Client: My target is a bacterial glyoxalase/fosfomycin resistance/dioxygenase domain-containing protein. The site spans a helix, the neighbouring strand and nearby loops.

The target sequence is: MTQPLDNIHHLALQVDDIEQSLSWYTSKFSCEIVYQDESWVLLKFSNISLALVLPNQHPSHFAVISENLEIYGLPKRHRDGTSSVYIKDPSGNNVEMLKLSELS

The starting minibinder, 86 residues long, is: NEPFTEAEDRRIMRENRILVRAFNRARRRVRAAGLSEEEIQEAYRRIFRIFRRVMRQFEASLRRQRRAGTEIDIDWEGIYIDQLNQ

Backbone model:
């Protein structure tokens, strides 16, 4: 029996301007806009999502789905009911350990 | 500005999903209209600006409702659609 592979939920890229970048990405790629506010947007592709984020609000990162965040640190709860802990790889890249929201 | 409560965050997430669906429908209609790429991008910018305006109005309304101790059922999707059609 093999251990299942982990799932990357999204990649987050920092952009200078949300509106301009949203227009660029949606004109170049077939993707679905599934969330937006003043500091970030989420684009759904067929396999993973791409977040476009303002640099002063969010770091660049990618997110890995995890059911147990406490082994990584103290979880932070988000507006949408998800929780996460940010960790760094040896090179300093940000990885978000992301627990998806459960029903209510 | 005070942060929103968890209950208010749930309302914001719900309304955002509804408005995002309307936003996506508007973009699809623009794409299907036989416009030039420049005209499409101009329409996309307008659709985005109005979305942000309506979301800000919604959030401001939540703060007013909290201060007044009231809950008002406003058709934010309808407001968005009306502004898009102006």
């Amino acid at each position: 029996m093999t251990q299942p592979l982990d799932n990357i939920h999204h990649l987050a890229l920092q952009v200078d301007d949300i509106e301009q970048s949203l227009s660029w990405y949606t004109s170049k790629f077939s993707c679905e806009i599934v969330y937006q506010d003043e500091s970030w947007v989420l684009l759904k592709f067929s396999n993973i999502s791409l977040a476009l984020v303002l640099p002063n609000q969010h770091p660049s990162h990618f997110a890995v789905i995890s059911e147990n965040l406490e082994i990584y640190g103290l979880p932070k709860r988000h507006r949408d009911g998800t929780s996460s802990v940010y960790i760094k790889d040896p090179s300093g890249n940000n990885v978000e350990m992301l627990k998806l929201s459960e029903l209510s | 500005n005070e942060p929103f409560t968890e209950a208010e965050d749930r309302r914001i997430m719900r309304e955002n999903r509804i408005l995002v669906r309307a936003f996506n429908r508007a973009r699809r209609r623009v794409r299907a209209a036989g416009l030039s790429e420049e005209e499409i991008q101009e329409a996309y910018r307008r659709i985005f600006r109005i979305f942000r305006r309506v979301m800000r109005q919604f959030e401001a309304s939540l703060r007013r409702q909290r201060r007044a101790g009231t809950e008002i059922d406003i058709d934010w999707e309808g407001i968005y659609i009306d502004q898009l059609n102006q």

How do they fit together?

Consultant: Every structure here is predicted, and every verdict on binding is computed from those structures, not measured. The binder's first helix follows the target strand from Ile33 to Gln36 and reaches target loop residues Arg79 and Asp80. Its second helix meets the target helix around Glu19 and Leu22, plus target Glu38 in a loop. Each design is compared with the parent, meaning the best so far.

Client: In the second helix, binder Phe51 rests against target Gln36. What does F51Y do?

Consultant: The modelled interaction gets weaker. The replacement adds only a hydroxyl, but the binder cannot be placed reliably, so no contacts are available to explain the loss.

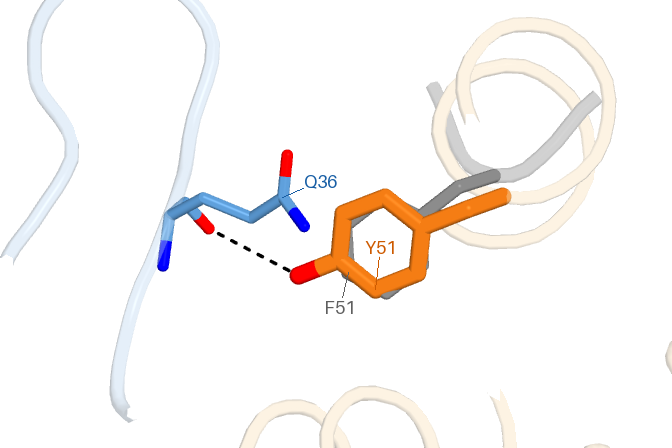
F51Y beside target Gln36, with the old side chain gray, the new one orange and the target blue. Dashes in these pictures mark polar contacts in a single prediction; the text goes by what most predictions agree on, which may be fewer bonds.

Client: Binder Tyr44, on the same helix, just grazes target Ser23. How about Y44S?

Consultant: That weakens the predicted interaction too. The binder's position becomes uncertain, leaving the cause open, and the starting design remains the parent.

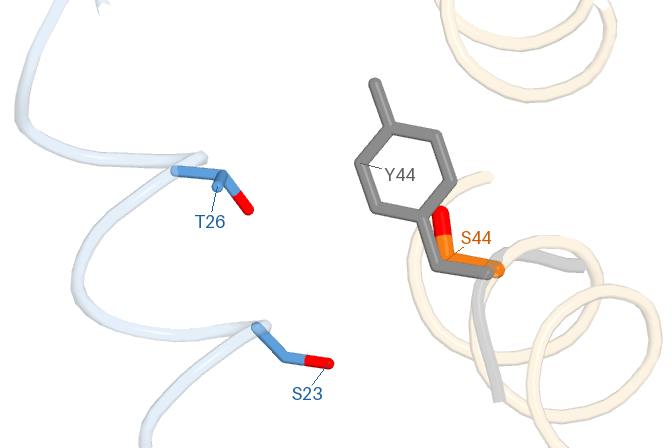
Y44S laid onto the parent's pose, near target Ser23 and Thr26.

Client: In the first helix, binder Phe23 lies against target Leu22, Ile33 and Gln36. What happens with F23S?

Consultant: The modelled interaction gets much stronger, and this design becomes the parent. The serine only brushes target Gln36, and binder Arg27 loses its hydrogen bond to target Thr26. However, binder Arg28 gains a salt bridge to target Glu32, and binder Tyr44 settles against target Ser23 and Thr26. The bulky ring probably keeps the surrounding surfaces from seating well.

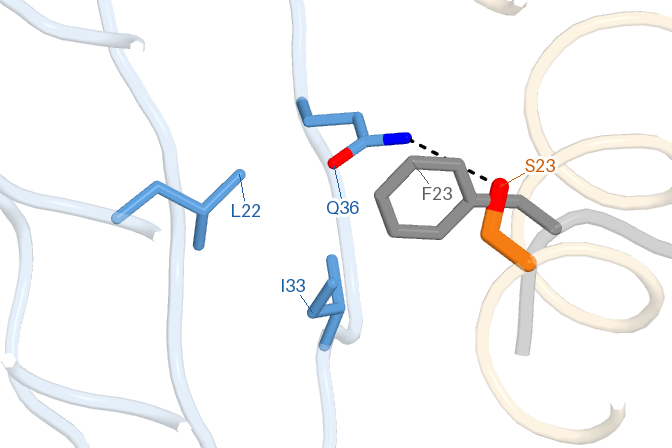
F23S with target Leu22, Ile33 and Gln36.

Client: Binder Phe48, in the second helix, covers target Ile18, Glu19, Leu22 and Gln36. And F48H?

Consultant: Predicted binding is much weaker. Histidine still touches target Glu19 and Leu22 and hydrogen-bonds to Gln36, but loses Ile18. A smaller, more polar ring likely covers this hydrophobic patch poorly, and a new hydrogen bond from binder Gln41 to target Ser27 does not compensate.

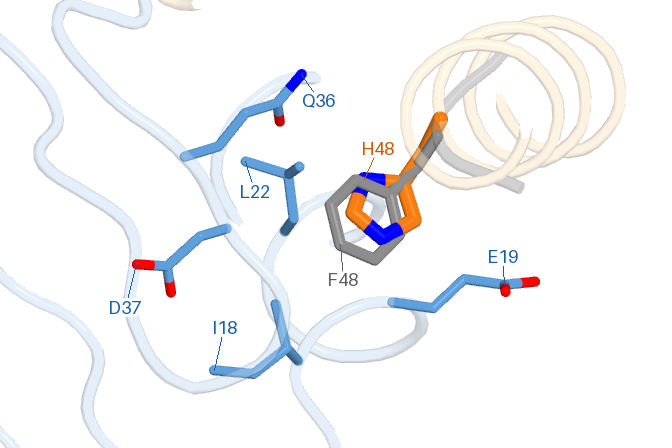
F48H among target Ile18, Glu19, Leu22, Gln36 and Asp37.

Client: A turn away, binder Arg45 leans on target Glu19. How does R45Y fare?

Consultant: It gives a much weaker modelled interaction, with no dependable bound arrangement. Losing a positive charge beside an acidic residue may be the cause, though that is only an inference.

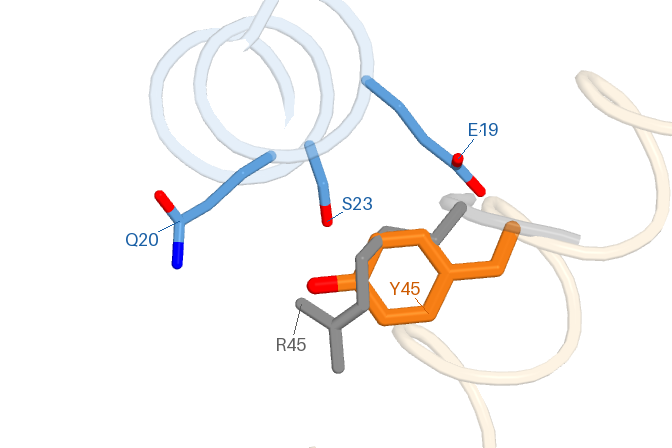
R45Y near target Glu19, Gln20 and Ser23.

Client: Further along that helix, binder Arg52 contacts target Glu38. What about R52Y?

Consultant: The computed interaction weakens sharply. Yet tyrosine touches target Asp37 and Glu38 and hydrogen-bonds to the Asp37 backbone. This acidic loop probably prefers a flexible, positive side chain to the added contact of a neutral ring.

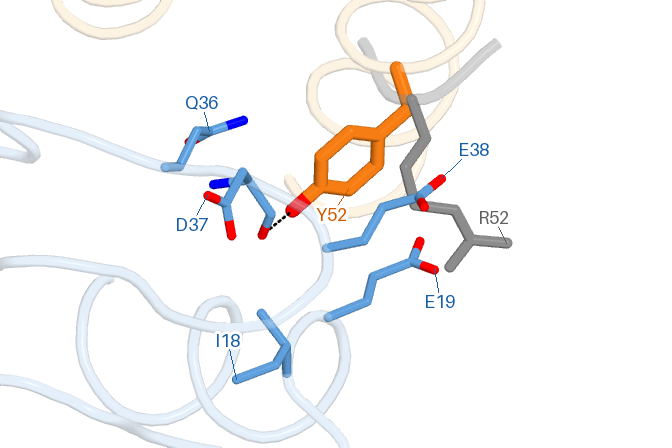
R52Y with target Ile18, Glu19, Gln36, Asp37 and Glu38.

Client: Early in the second helix, binder Glu37 forms a salt bridge with target Lys28. What follows from E37Y?

Consultant: A weaker interaction is predicted. Tyrosine merely skims target Trp24, Ser27 and Lys28, although hydrogen bonds appear elsewhere, to target Ser23 and Ser27. The salt bridge is gone, but the trouble may instead be a large ring that finds nowhere to settle.

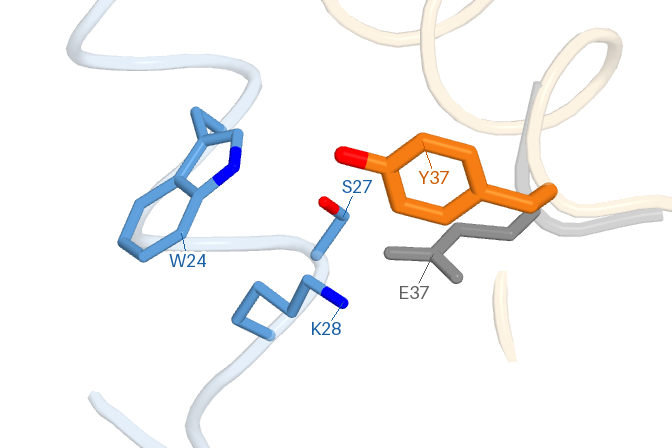
E37Y beside target Trp24, Ser27 and Lys28.

Client: Back at binder Arg52, against target Glu38, what does R52W do?

Consultant: The modelled interaction gets weaker. Tryptophan lies against target Asp37 and Glu38. Contacts form elsewhere with target Ser27 and Glu32, but the binder's first helix loses some packing on target Tyr35 and Arg79. Both aromatic replacements remove the positive charge, a plausible shared cause.

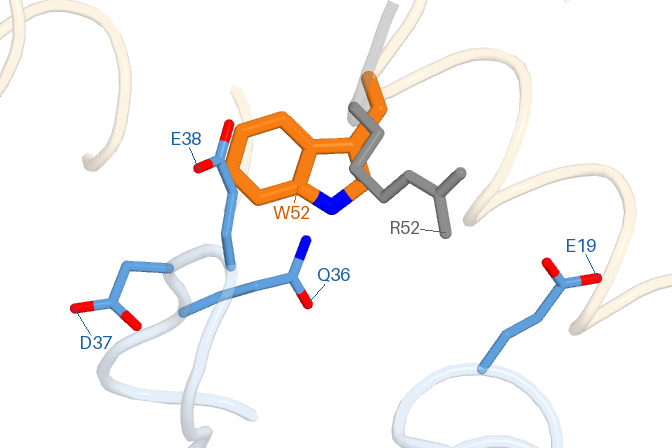
R52W with target Glu19, Gln36, Asp37 and Glu38.

Client: In the first helix, binder Asp9 touches target Arg79 and makes a salt bridge with it. And D9N?

Consultant: Predicted binding strengthens, so D9N joins F23S in the parent. Asparagine stays against target Arg79, now with a hydrogen bond, while distant binder Arg31 gains one to the backbone of target Ser27. A neutral partner seems sufficient here, and the benefit may come from a small shift of the helix.

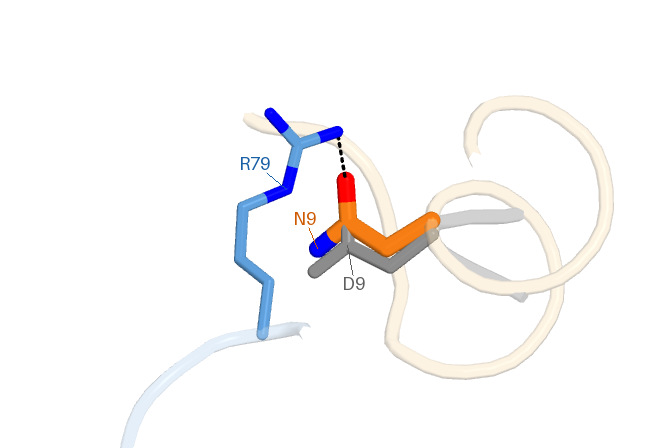
D9N next to target Arg79.

Client: Binder Tyr44 now rests on target Ser23, Thr26 and Ser27. What happens with Y44G?

Consultant: The modelled interaction gets stronger, and the glycine is carried forward. It hardly reaches target Ser23, but hydrogen bonds form from binder Ser23 to target Gln36, binder Arg27 to target Thr26, and the binder Gln41 backbone to target Ser23. Removing the ring may let the helices fit closer. Size alone cannot explain why Y44S fares differently, but that design still has binder Phe23, so context may matter.

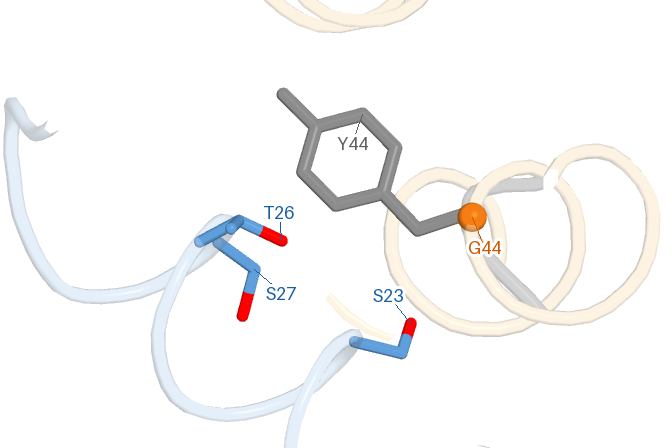
Y44G facing target Ser23, Thr26 and Ser27.

Client: In the first helix, binder Met13 contacts target Tyr35, Arg79 and Asp80, while binder Arg31 lies at the fringe of target Thr26, Ser27, Phe29 and Ser30. What about M13Y with R31S?

Consultant: The predicted interaction is about the same, so the parent stays. Tyrosine keeps methionine's partners, and serine makes no lasting contact. Either large side chain apparently serves at position 13, and binder Arg31 looks dispensable, although opposing effects could cancel.

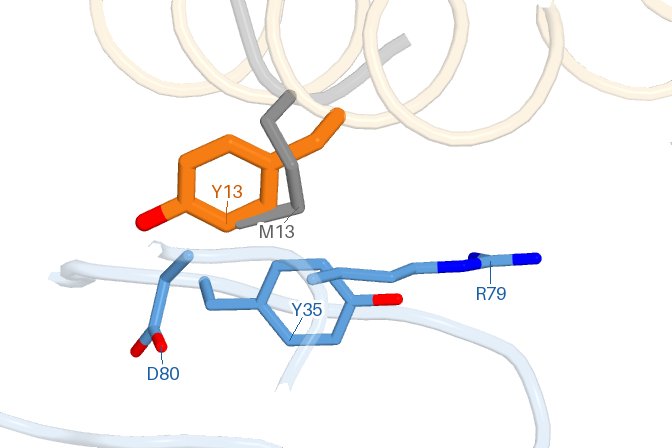
M13Y with target Tyr35, Arg79 and Asp80.

Client: Binder Val20 lies along the target strand from Ile33 to Gln36, and binder Phe48 touches target Ile18, Glu19, Leu22, Gln36 and Asp37. How do V20S and F48Y do together?

Consultant: They strengthen the modelled interaction, and both enter the parent. Serine touches target Ile33 and hydrogen-bonds to Gln36, while binder Ser23 loses its own bond there. Tyrosine still covers target Ile18, Glu19 and Leu22 and adds a hydrogen bond to the Asp37 backbone. Binder Arg52 also gains a salt bridge to target Glu38. Adding polar bonds while keeping aromatic cover probably helps, but neither replacement can take the credit alone.

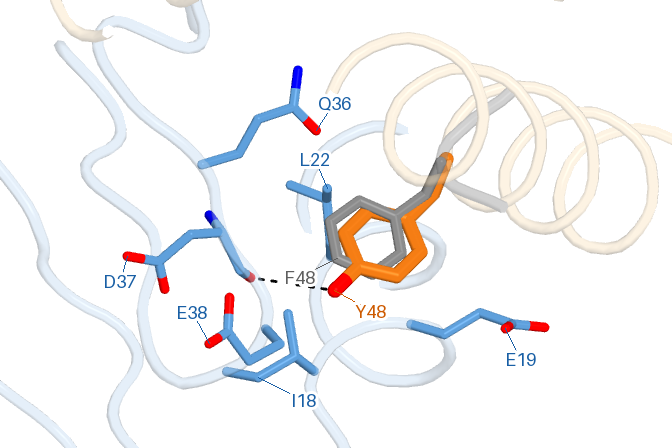
F48Y among target Ile18, Glu19, Leu22, Gln36, Asp37 and Glu38.

Client: Binder Ser23 now only brushes target Ile33 and Gln36. And S23T?

Consultant: Predicted binding holds level, and the serine stays. Threonine hydrogen-bonds to target Gln36 without evident benefit, perhaps because binder Ser20 already engages that residue. Both small side chains seem to fit where phenylalanine crowds.

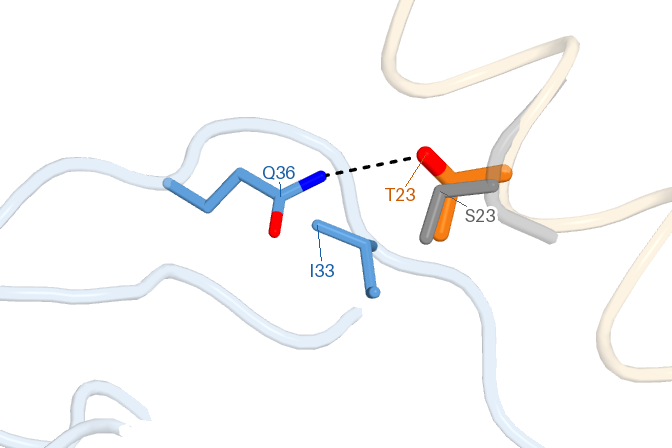
S23T beside target Ile33 and Gln36.

Client: Binder Arg27, in the first helix, lies across target Leu22, Thr26 and Ile33 and hydrogen-bonds to Thr26. What does R27L do?

Consultant: It leaves the modelled interaction essentially unchanged and is not kept. Leucine touches only target Thr26. Other contacts rearrange, including a restored bond from binder Ser23 to target Gln36, which may offset the losses.

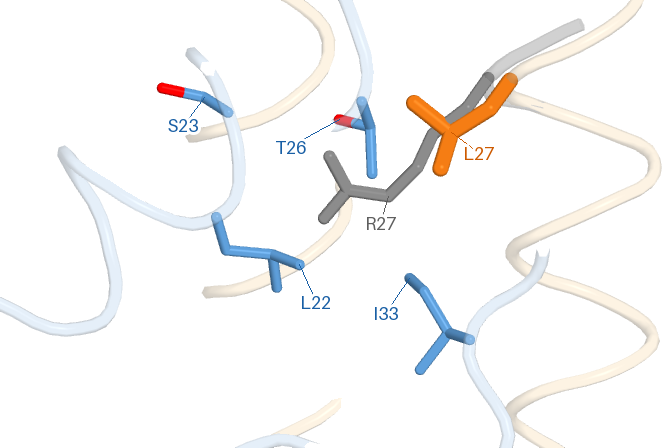
R27L with target Leu22, Ser23, Thr26 and Ile33.

Client: Nearby, binder Asn24 touches target Glu32 and Ile33 and hydrogen-bonds to the Ile33 backbone. How about N24D?

Consultant: The computed interaction is much as before, so asparagine remains. Aspartate shows the same contacts, suggesting that the shared shape matters more here than charge.

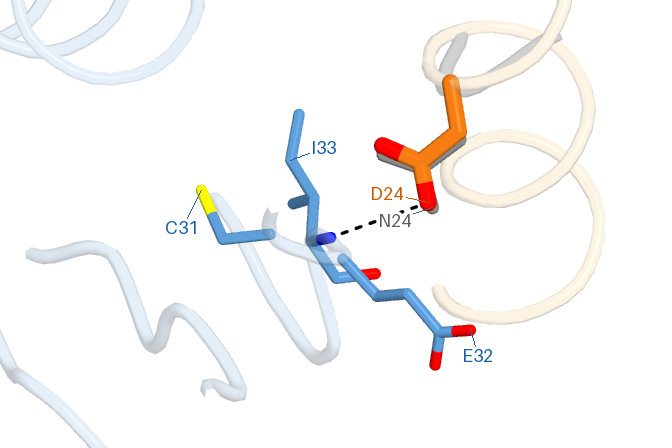
N24D alongside target Cys31, Glu32 and Ile33.

Client: Binder Phe51 still rests against target Gln36. What happens with F51N?

Consultant: The modelled interaction holds steady, and the parent stands. Asparagine also touches target Gln36, while binder Arg52 bonds to that residue's backbone and binder Arg56 pairs with target Glu38. A ring appears unnecessary in this parent, and the earlier tyrosine may simply be too long.

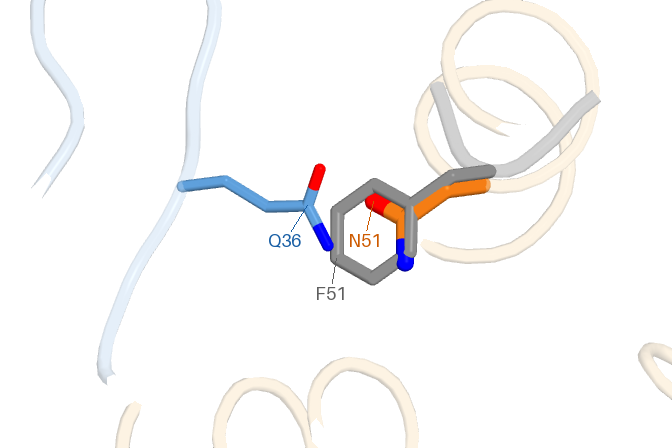
F51N next to target Gln36.

Client: Binder Arg27 spans target Leu22, Thr26 and Ile33, and binder Gly44 scarcely meets target Ser23. What if R27L is combined with G44N?

Consultant: No real change is predicted, and neither is adopted. Leucine contacts target Thr26 and Ile33. Asparagine sits against target Ser23 and hydrogen-bonds to Thr26, but binder Gln41 and Arg45 lose hydrogen bonds to the target helix. Since R27L alone is neutral, G44N looks like an even trade.

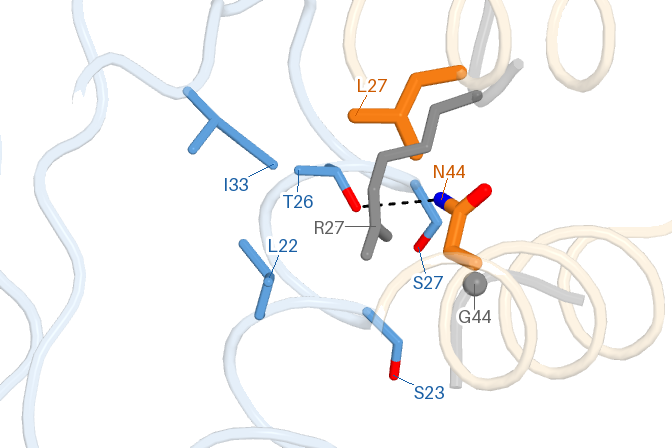
R27L and G44N with target Leu22, Ser23, Thr26, Ser27 and Ile33.

Client: Binder Asn16, in the first helix, touches target Tyr35 and bonds to the Gln36 backbone, while binder Arg27 bonds to target Thr26. What about N16D with R27E?

Consultant: The modelled interaction gets much weaker, and no trustworthy placement emerges. Both replacements make the binder more negative against an already acidic site, so repulsion is plausible. Their separate effects cannot be told apart.

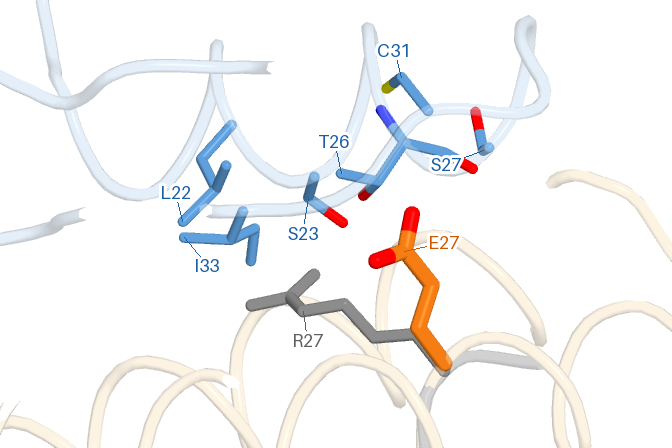
R27E laid onto the parent's pose, near target Leu22, Thr26, Cys31 and Ile33.

Client: Binder Glu37 hydrogen-bonds to target Ser27 and forms a salt bridge with target Lys28. And E37L?

Consultant: Predicted binding stays about the same, so glutamate is retained. Leucine only skims those residues, while binder Gln41 shifts its packing from target Trp24 to Ser27. The salt bridge seems optional, which points to ring bulk or shape as the problem in E37Y.

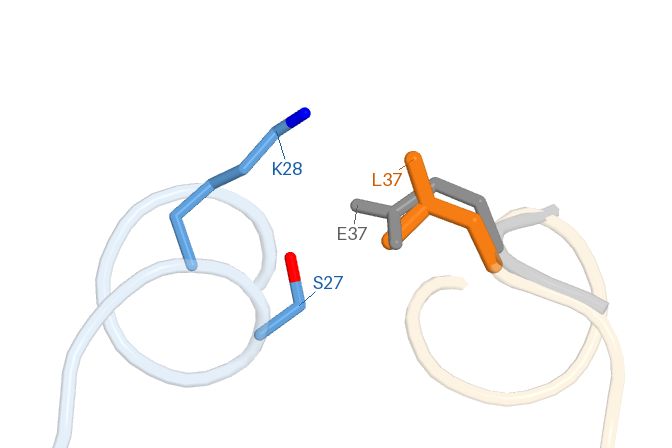
E37L beside target Ser27 and Lys28.

Client: Which design ranks highest overall?

Consultant: The one carrying D9N, V20S, F23S, Y44G and F48Y. Its modelled interaction is much stronger than the starting design's, and its interface is predicted with confidence.

Its sequence is: NEPFTEAENRRIMRENRILSRASNRARRRVRAAGLSEEEIQEAGRRIYRIFRRVMRQFEASLRRQRRAGTEIDIDWEGIYIDQLNQ

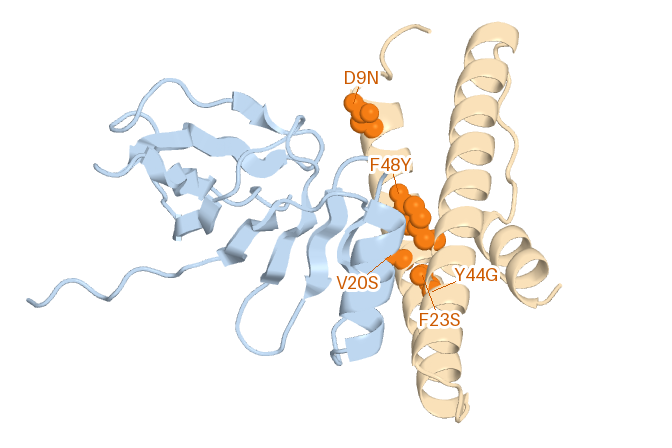
The whole final complex, with the target pale blue, the binder pale orange and side chains that differ from the start as orange spheres.

Client: So what does this target want from a binder?

Consultant: On the binder's second helix, the predictions favor phenylalanine or tyrosine at 48 over target Ile18 and Leu22, with tyrosine also bonding to the target Asp37 backbone. They favor arginines at 45 and 52, facing target Glu19 and Glu38, and glycine over tyrosine at 44 once position 23 is small.

On the first helix, they favor serine or threonine at 23 and a neutral amide at 9, beside target Arg79. In the best model, binder Asn16, Ser20 and Asn24 hydrogen-bond along the target strand, and a large side chain at 13 covers target Tyr35. Binder positions 27 and 37 tolerate leucine, and 51 tolerates asparagine.

The predictions disfavor phenylalanine at 23, histidine at 48, aromatic rings at 45 or 52, tyrosine at 37, and acids at 16 and 27 together. In the starting design, they also disfavor serine at 44 and tyrosine at 51.